The target is a glutaredoxin family protein from a Planctomycetia bacterium.

Target sequence: MVSRLTLYTRAGCHLCEQIEDLVATHAASCRLVDVDADTATRENFGLRVPVLTCGEAVLLEGRIEERELLAVLKSLR

Starting minibinder sequence: SEELRRRYPGELRPAVERVIRLSRVSRGEMTLEQLLRRAAERFARDHGVSEREAFYALVYAYFAYVAEQ

All the structures and binding outcomes here are computed predictions, not measurements.

## Round 1: E29R

With E29R in place, the binder is predicted to underperform the starting design, our first baseline. Glu29 sits in a binder loop, where it rests against the target's Arg31 and forms a salt bridge with it. The arginine variant has no reliable bound pose. The swap turns a pair of opposite charges into two positive ones, so repulsion is a likely cause. Glu29 stays.

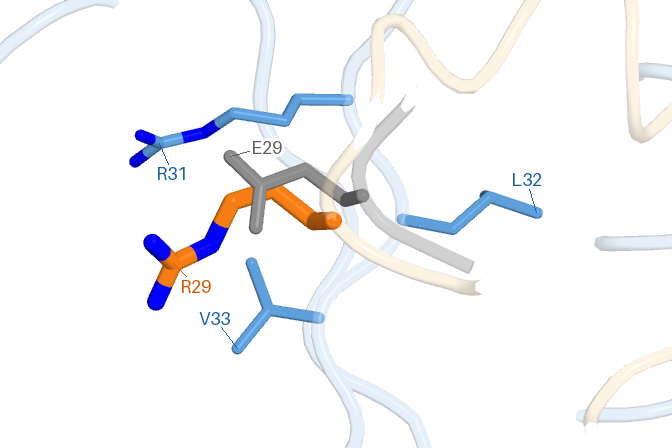
E29R near the target's Arg31, Leu32 and Val33, with the old side chain in gray, the new one in orange and target residues in blue. The close-ups each come from a single predicted structure, whose polar contacts are dashed; the discussion ignores those that don't recur across predictions.

## Round 2: R42Q+R45G

R42Q+R45G is expected to leave the binder holding the target far less tightly. Both arginines lie on the binder's helix 3 and form salt bridges with the target's Glu17, and Arg42 also reaches its Asp21. Glutamine and glycine offer these acids no charge, and the variant cannot be placed with confidence. Either swap could be responsible, and neither is kept.

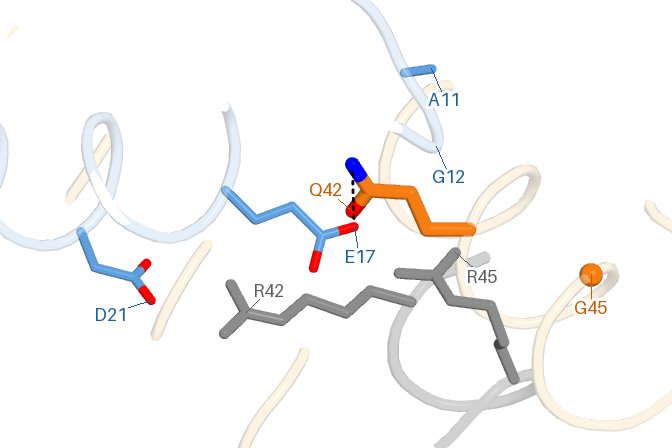
R42Q+R45G beside the target's Gly12, Glu17 and Asp21.

## Round 3: R42F

Next is the binder carrying R42F, which falls short of the baseline in modelled binding. Phenylalanine keeps plenty of bulk on helix 3, but it cannot form Arg42's salt bridges to the target's Glu17 and Asp21, and no convincing complex emerges. Size alone seems a poor substitute for charge here, so Arg42 remains.

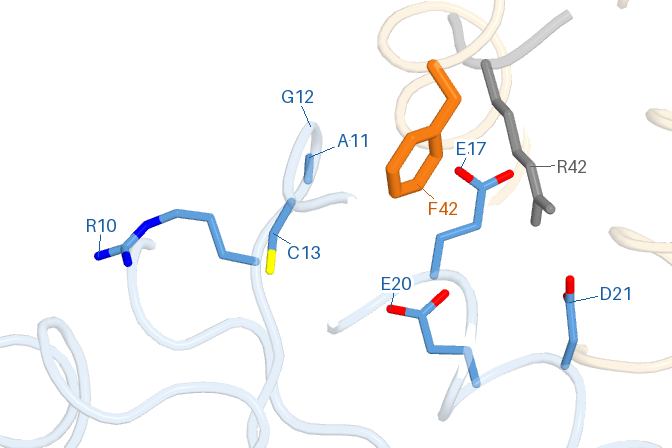
R42F with the target's Gly12, Glu17, Glu20 and Asp21.

## Round 4: E29D+R38I

The predicted effect of E29D+R38I is to weaken binding. Arg38, on the binder's helix 3, leans on the target's Ala11 and pairs with its Glu20 and Asp34. Isoleucine removes that charge, while aspartate shortens the loop side chain that meets the target's Arg31. The variant's pose is uncertain and the two effects cannot be separated. Both swaps are dropped.

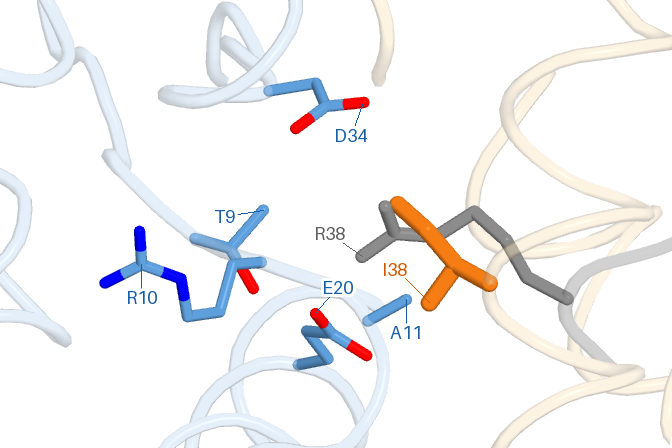
R38I among the target's Ala11, Glu20 and Asp34.

## Round 5: R18M+L22G

With R18M+L22G in place, computed binding is far weaker than the baseline's. On the binder's helix 2, Arg18 forms a salt bridge with the target's Asp21, and Leu22 nestles against the target's Glu20, Ala24 and Leu32. The variant finds no dependable pose. It gives up a charge and a hydrophobic side chain together, and glycine may also loosen the helix. The baseline stands.

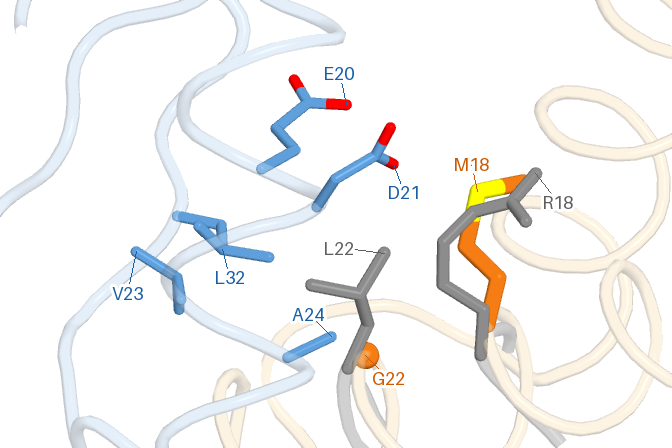
R18M+L22G laid onto the earlier design's pose, near the target's Glu20, Asp21, Ala24 and Leu32.

## Round 6: E29M+R38F

The E29M+R38F variant is predicted to lose affinity. The binder's Glu29 and Arg38 both become nonpolar, which rules out their salt bridges to the target's Arg31, Glu20 and Asp34, and no clear binding geometry results. Greasy side chains may be poor partners for these charged groups, though the blame cannot be divided. Neither swap carries forward.

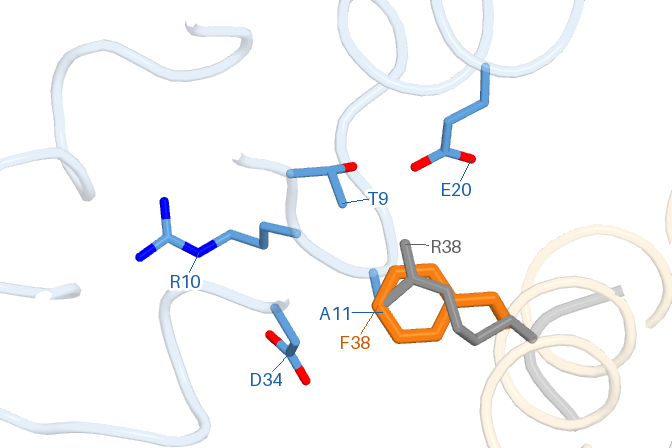
R38F next to the target's Ala11, Glu20 and Asp34.

## Round 7: G10A+R27F

With G10A+R27F in place, the binder is predicted to outbind the baseline. In the binder's loop, Arg27 hydrogen bonds to the target's Ser29 and to the backbone of its Ser3 and Leu5. Phe27 gives up those bonds and lies against the target's Ser29, Cys30 and Arg31. Elsewhere, binder Leu22 loses touch with target Glu20.

Position 10, in the binder's helix 2, makes no lasting target contact before or after, but alanine generally favors a helix more than glycine does. The gain could come from either swap, and both join the baseline.

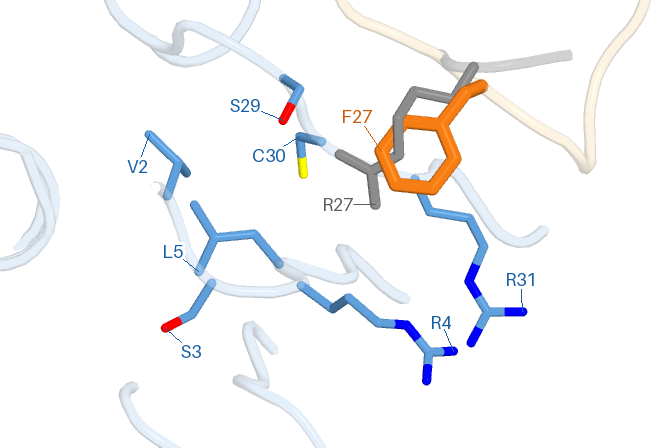
R27F alongside the target's Ser3, Leu5, Ser29, Cys30 and Arg31.

## Round 8: R21M+R42T

In the prediction, R21M+R42T leaves the binder attached far less tightly. Arg21 on helix 2 had rested on the target's Ala24, and Arg42 had paired with the target's Glu17 and Asp21. The new side chains cannot be placed reliably. Losing Arg42's charge would fit round 3, although Met21 may contribute too. The pair is discarded.

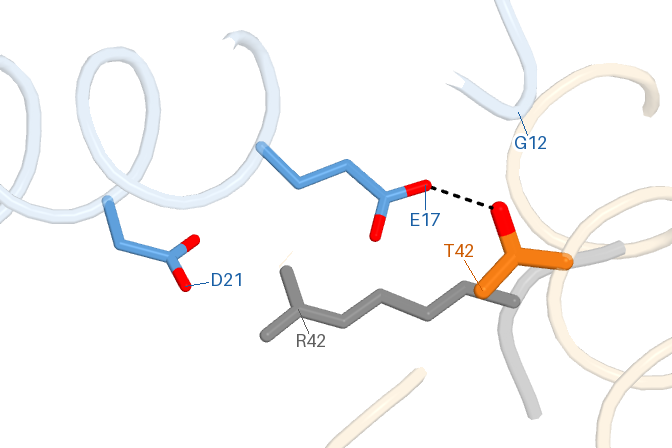
R42T near the target's Gly12, Glu17 and Asp21.

## Round 9: E41V

This round's binder carries E41V, and it outperforms the baseline in predicted binding. Glu41 on helix 3 had held a negative charge close to the target's Glu17. Val41 only grazes the target's Gly12, so the benefit probably comes from relieving repulsion more than from new packing. E41V is kept.

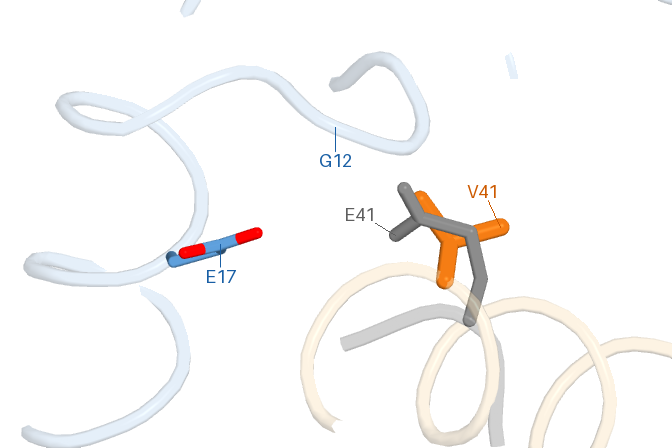
E41V with the target's Gly12 and Glu17.

## Round 10: R42Q

What R42Q does to modelled binding is weaken it. The binder's Gln42 still touches the target's Glu17, but the salt bridges to Glu17 and Asp21 are gone. Helix 2 contacts shift as well: binder Val25 takes over target Ala24 from binder Arg21 and leaves target Ala27 and Ala28. Even a long polar side chain seems unable to stand in for the positive charge, so Arg42 stays.

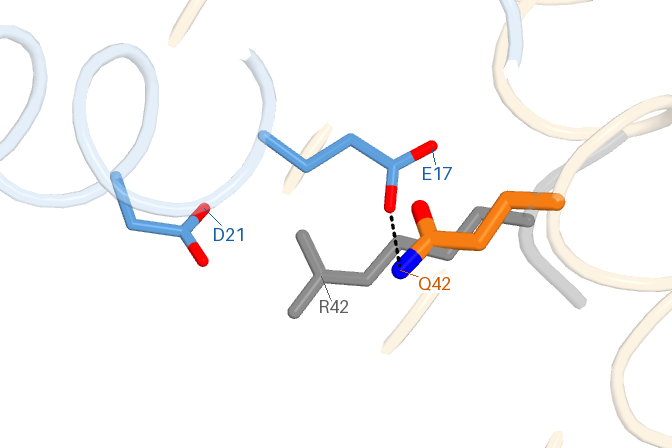
R42Q beside the target's Glu17 and Asp21.

## Round 11: M30K

With M30K in place, predicted binding is much weaker than for the baseline. Met30, in the binder's loop, lies across the target's Leu32, Val33 and Asp34. Lys30 reaches only Leu32, and the binder's Glu29 also loses its contact with Val33. A charged group may be unwelcome beside this partly hydrophobic stretch, but the contacts alone do not explain so large a drop. The swap is rejected.

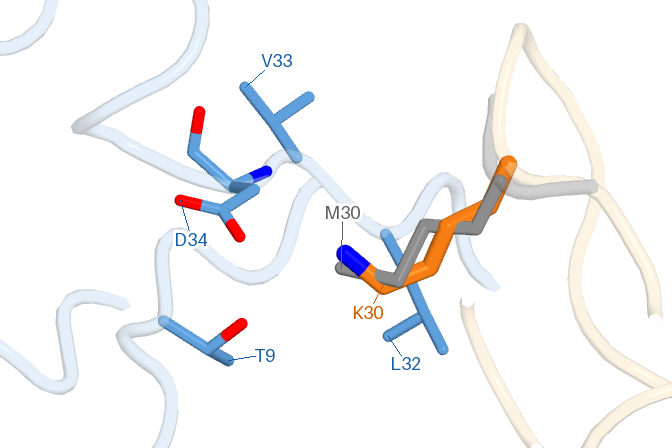
M30K by the target's Leu32, Val33 and Asp34.

## Round 12: R21Y+R38Y

The R21Y+R38Y variant is expected to lose affinity. The binder's Tyr21 touches the target's Val23, Ala24 and Ala27 and hydrogen bonds to the backbone of Ala27 and Ala28. Its Tyr38 spreads over the target's Thr9, Arg10, Ala11 and Asp34, with hydrogen bonds to the last two.

However, Arg38's salt bridges to the target's Glu20 and Asp34 disappear, as does one between binder Arg18 and Glu20. The new contacts apparently do not make up for the lost charge pairs, and both arginines are retained.

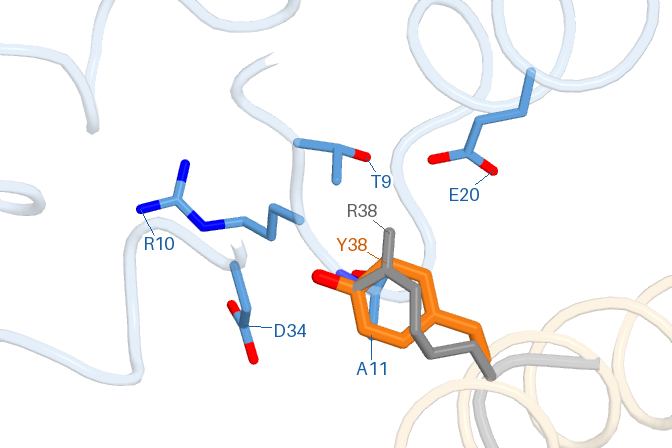
R38Y among the target's Thr9, Arg10, Ala11, Glu20 and Asp34.

## Round 13: R45I

With R45I in place, the modelled binder appears to outbind the baseline. Arg45 on helix 3 had touched the target's His14 and paired with its Glu17, whereas Ile45 just brushes its Gly12. On helix 2, Val25 gains contact with the target's Ala24, Ser29 and Cys30 and leaves Ala28, while binder Arg21 and Leu22 come off Ala24.

The local contacts do not explain the gain. Perhaps the binder seats better overall, and this salt bridge is dispensable with Arg42 available for Glu17. R45I enters the baseline.

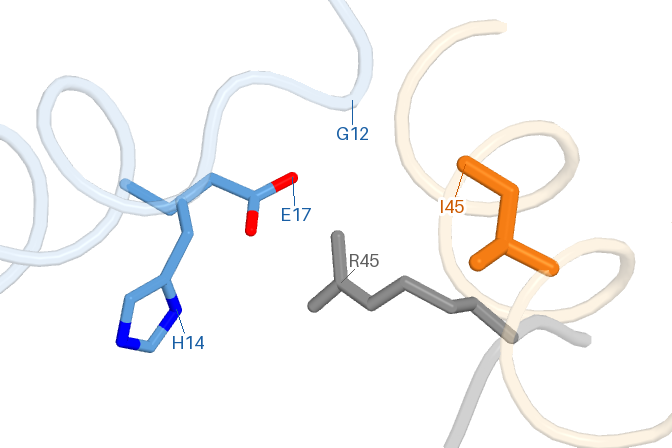
R45I near the target's Gly12, His14 and Glu17.

## Round 14: V25A+M30L

V25A+M30L is predicted to loosen the binder's hold. Val25 on helix 2 fits against the target's Ala24, Ala27, Ser29 and Cys30 and shares a backbone hydrogen bond with Cys30. Ala25 keeps only the Ala24 contact. In the loop, Leu30 retains the target's Leu32 but not Val33 or Asp34. Binder Ser26 also leaves Leu32, while binder Phe27 picks up Cys30.

Valine's bulk may help hold the two backbones together, but this pair does not isolate it. Neither swap is kept.

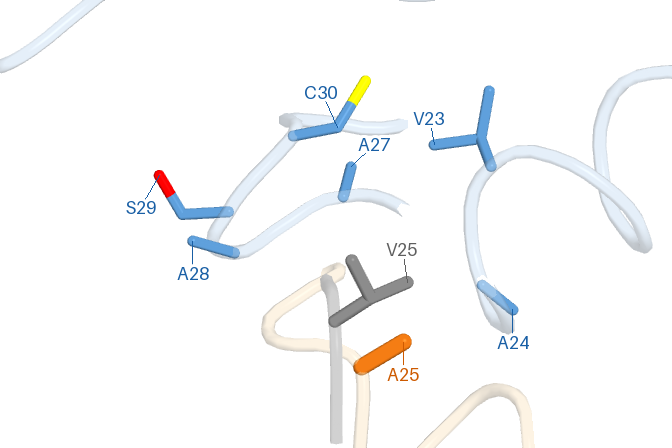
V25A with the target's Ala24, Ala27, Ser29 and Cys30.

## Round 15: F27R+F63E

Now the binder carries F27R+F63E, which beats the baseline in computed binding. By this stage the loop's Phe27 only skims the target's Arg31, and the restored Arg27 rests on the target's Ser29. Binder Val25 stops packing against target Cys30.

Position 63, on helix 4, has no consistent target contact as either residue, so any effect there is presumably indirect. Both swaps are kept. Position 27 has now changed in both directions within favorable pairs, which leaves its preference unresolved.

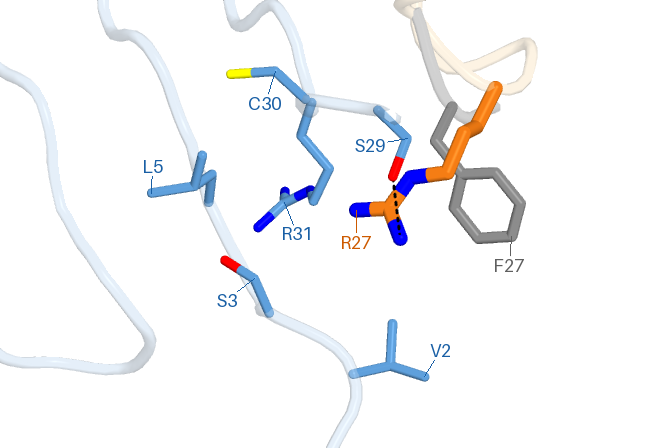
F27R beside the target's Ser29, Cys30 and Arg31.

## Round 16: R18M

The computed effect of R18M is to weaken binding sharply. In this baseline, Arg18 on helix 2 forms salt bridges with the target's Glu20 and Asp21, lies against its Glu17 and hydrogen bonds to that residue's backbone. Methionine is long and flexible but uncharged, and the variant has no trustworthy pose. This single swap suggests that arginine's charged tip is central to the interface. Arg18 stays.

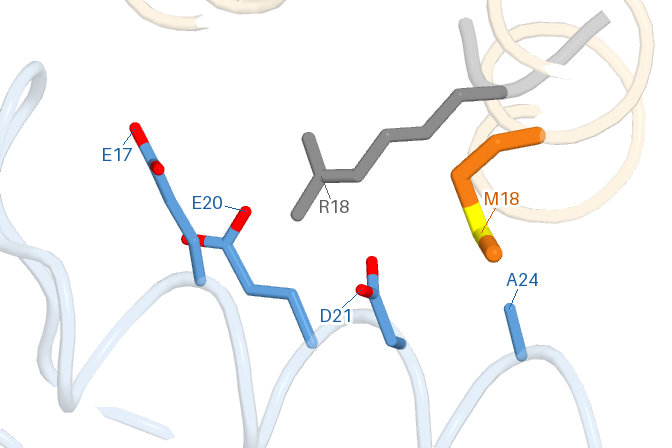
R18M near the target's Glu17, Glu20 and Asp21.

## Round 17: L22N

With L22N in place, binding is predicted to be far weaker than the baseline's. Leu22 on helix 2 presses against the target's Glu20 and Leu32, and with asparagine there the binder settles into no clear position. A shorter polar side chain likely loses the hydrophobic fit with Leu32 and is costly to shield from water. Leu22 is retained.

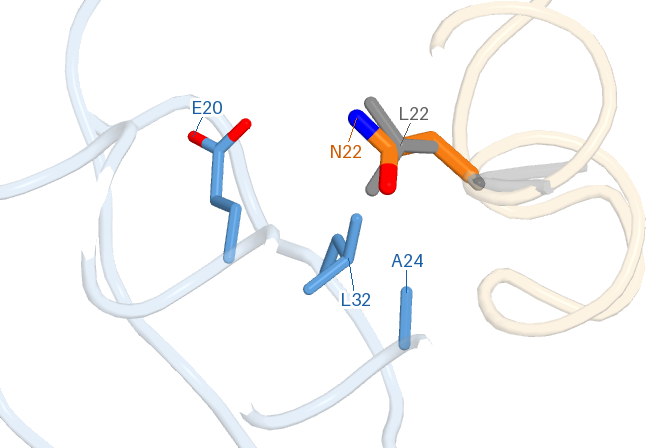
L22N with the target's Glu20, Ala24 and Leu32.

## Round 18: S23R+M30S

The S23R+M30S variant is predicted to gain affinity. Position 23 on helix 2 makes no persistent target contact either way. In the loop, Ser30 only just reaches the target's Leu32, where Met30 had covered Leu32, Val33 and Asp34. Binder Glu29 moves its salt bridge from the target's Arg31 to Arg4, and binder Arg38 loses its links to the target's Thr9 and Asp34.

These contacts give no clear reason for the gain, and neither swap can be credited alone. Both are carried forward.

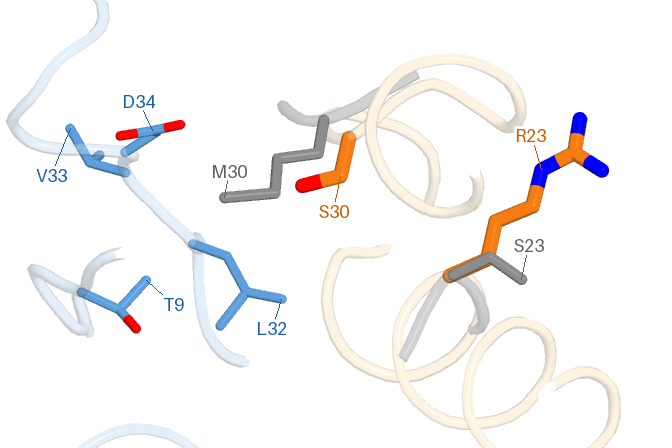
S23R+M30S with the target's Thr9, Leu32, Val33 and Asp34.

## The resulting design

The best design overall carries G10A+S23R+M30S+E41V+R45I+F63E. It is predicted to bind far better than the start, with a confidently modelled interface.

Final sequence: SEELRRRYPAELRPAVERVIRLRRVSRGESTLEQLLRRAAVRFAIDHGVSEREAFYALVYAYEAYVAEQ

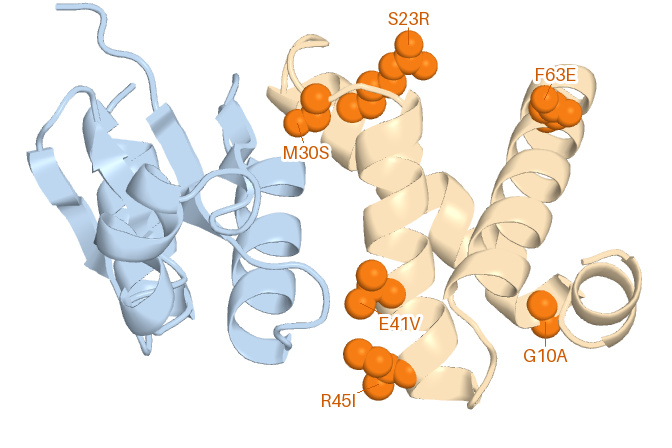
The whole final complex, with the target in pale blue, the binder in pale orange and side chains that differ from the start as orange spheres.

## What this target wants

The predictions favor well-placed positive charge facing the target's acidic Glu17, Glu20 and Asp21. Single swaps support arginine at binder positions 18 and 42, while the case for Arg38 rests on paired swaps. Not every salt bridge helps, since isoleucine is preferred to arginine at binder position 45. At position 41, neutral valine is favored over an acid.

They also favor hydrophobic side chains on helix 2, with Leu22 against the target's Leu32 and, less certainly, Val25 against its Ala24 and Ala27, beside a backbone hydrogen bond to its Cys30. In the binder's loop, glutamate at 29 suits the target's nearby arginines, and position 30 can be as small as serine, at least alongside Arg23.

The changes to avoid, on these predictions, are neutralizing the binder's key arginines, even for aromatics that add contacts, making position 22 small or polar, placing an acid near the target's Glu17, and putting positive charge at binder position 29 or 30.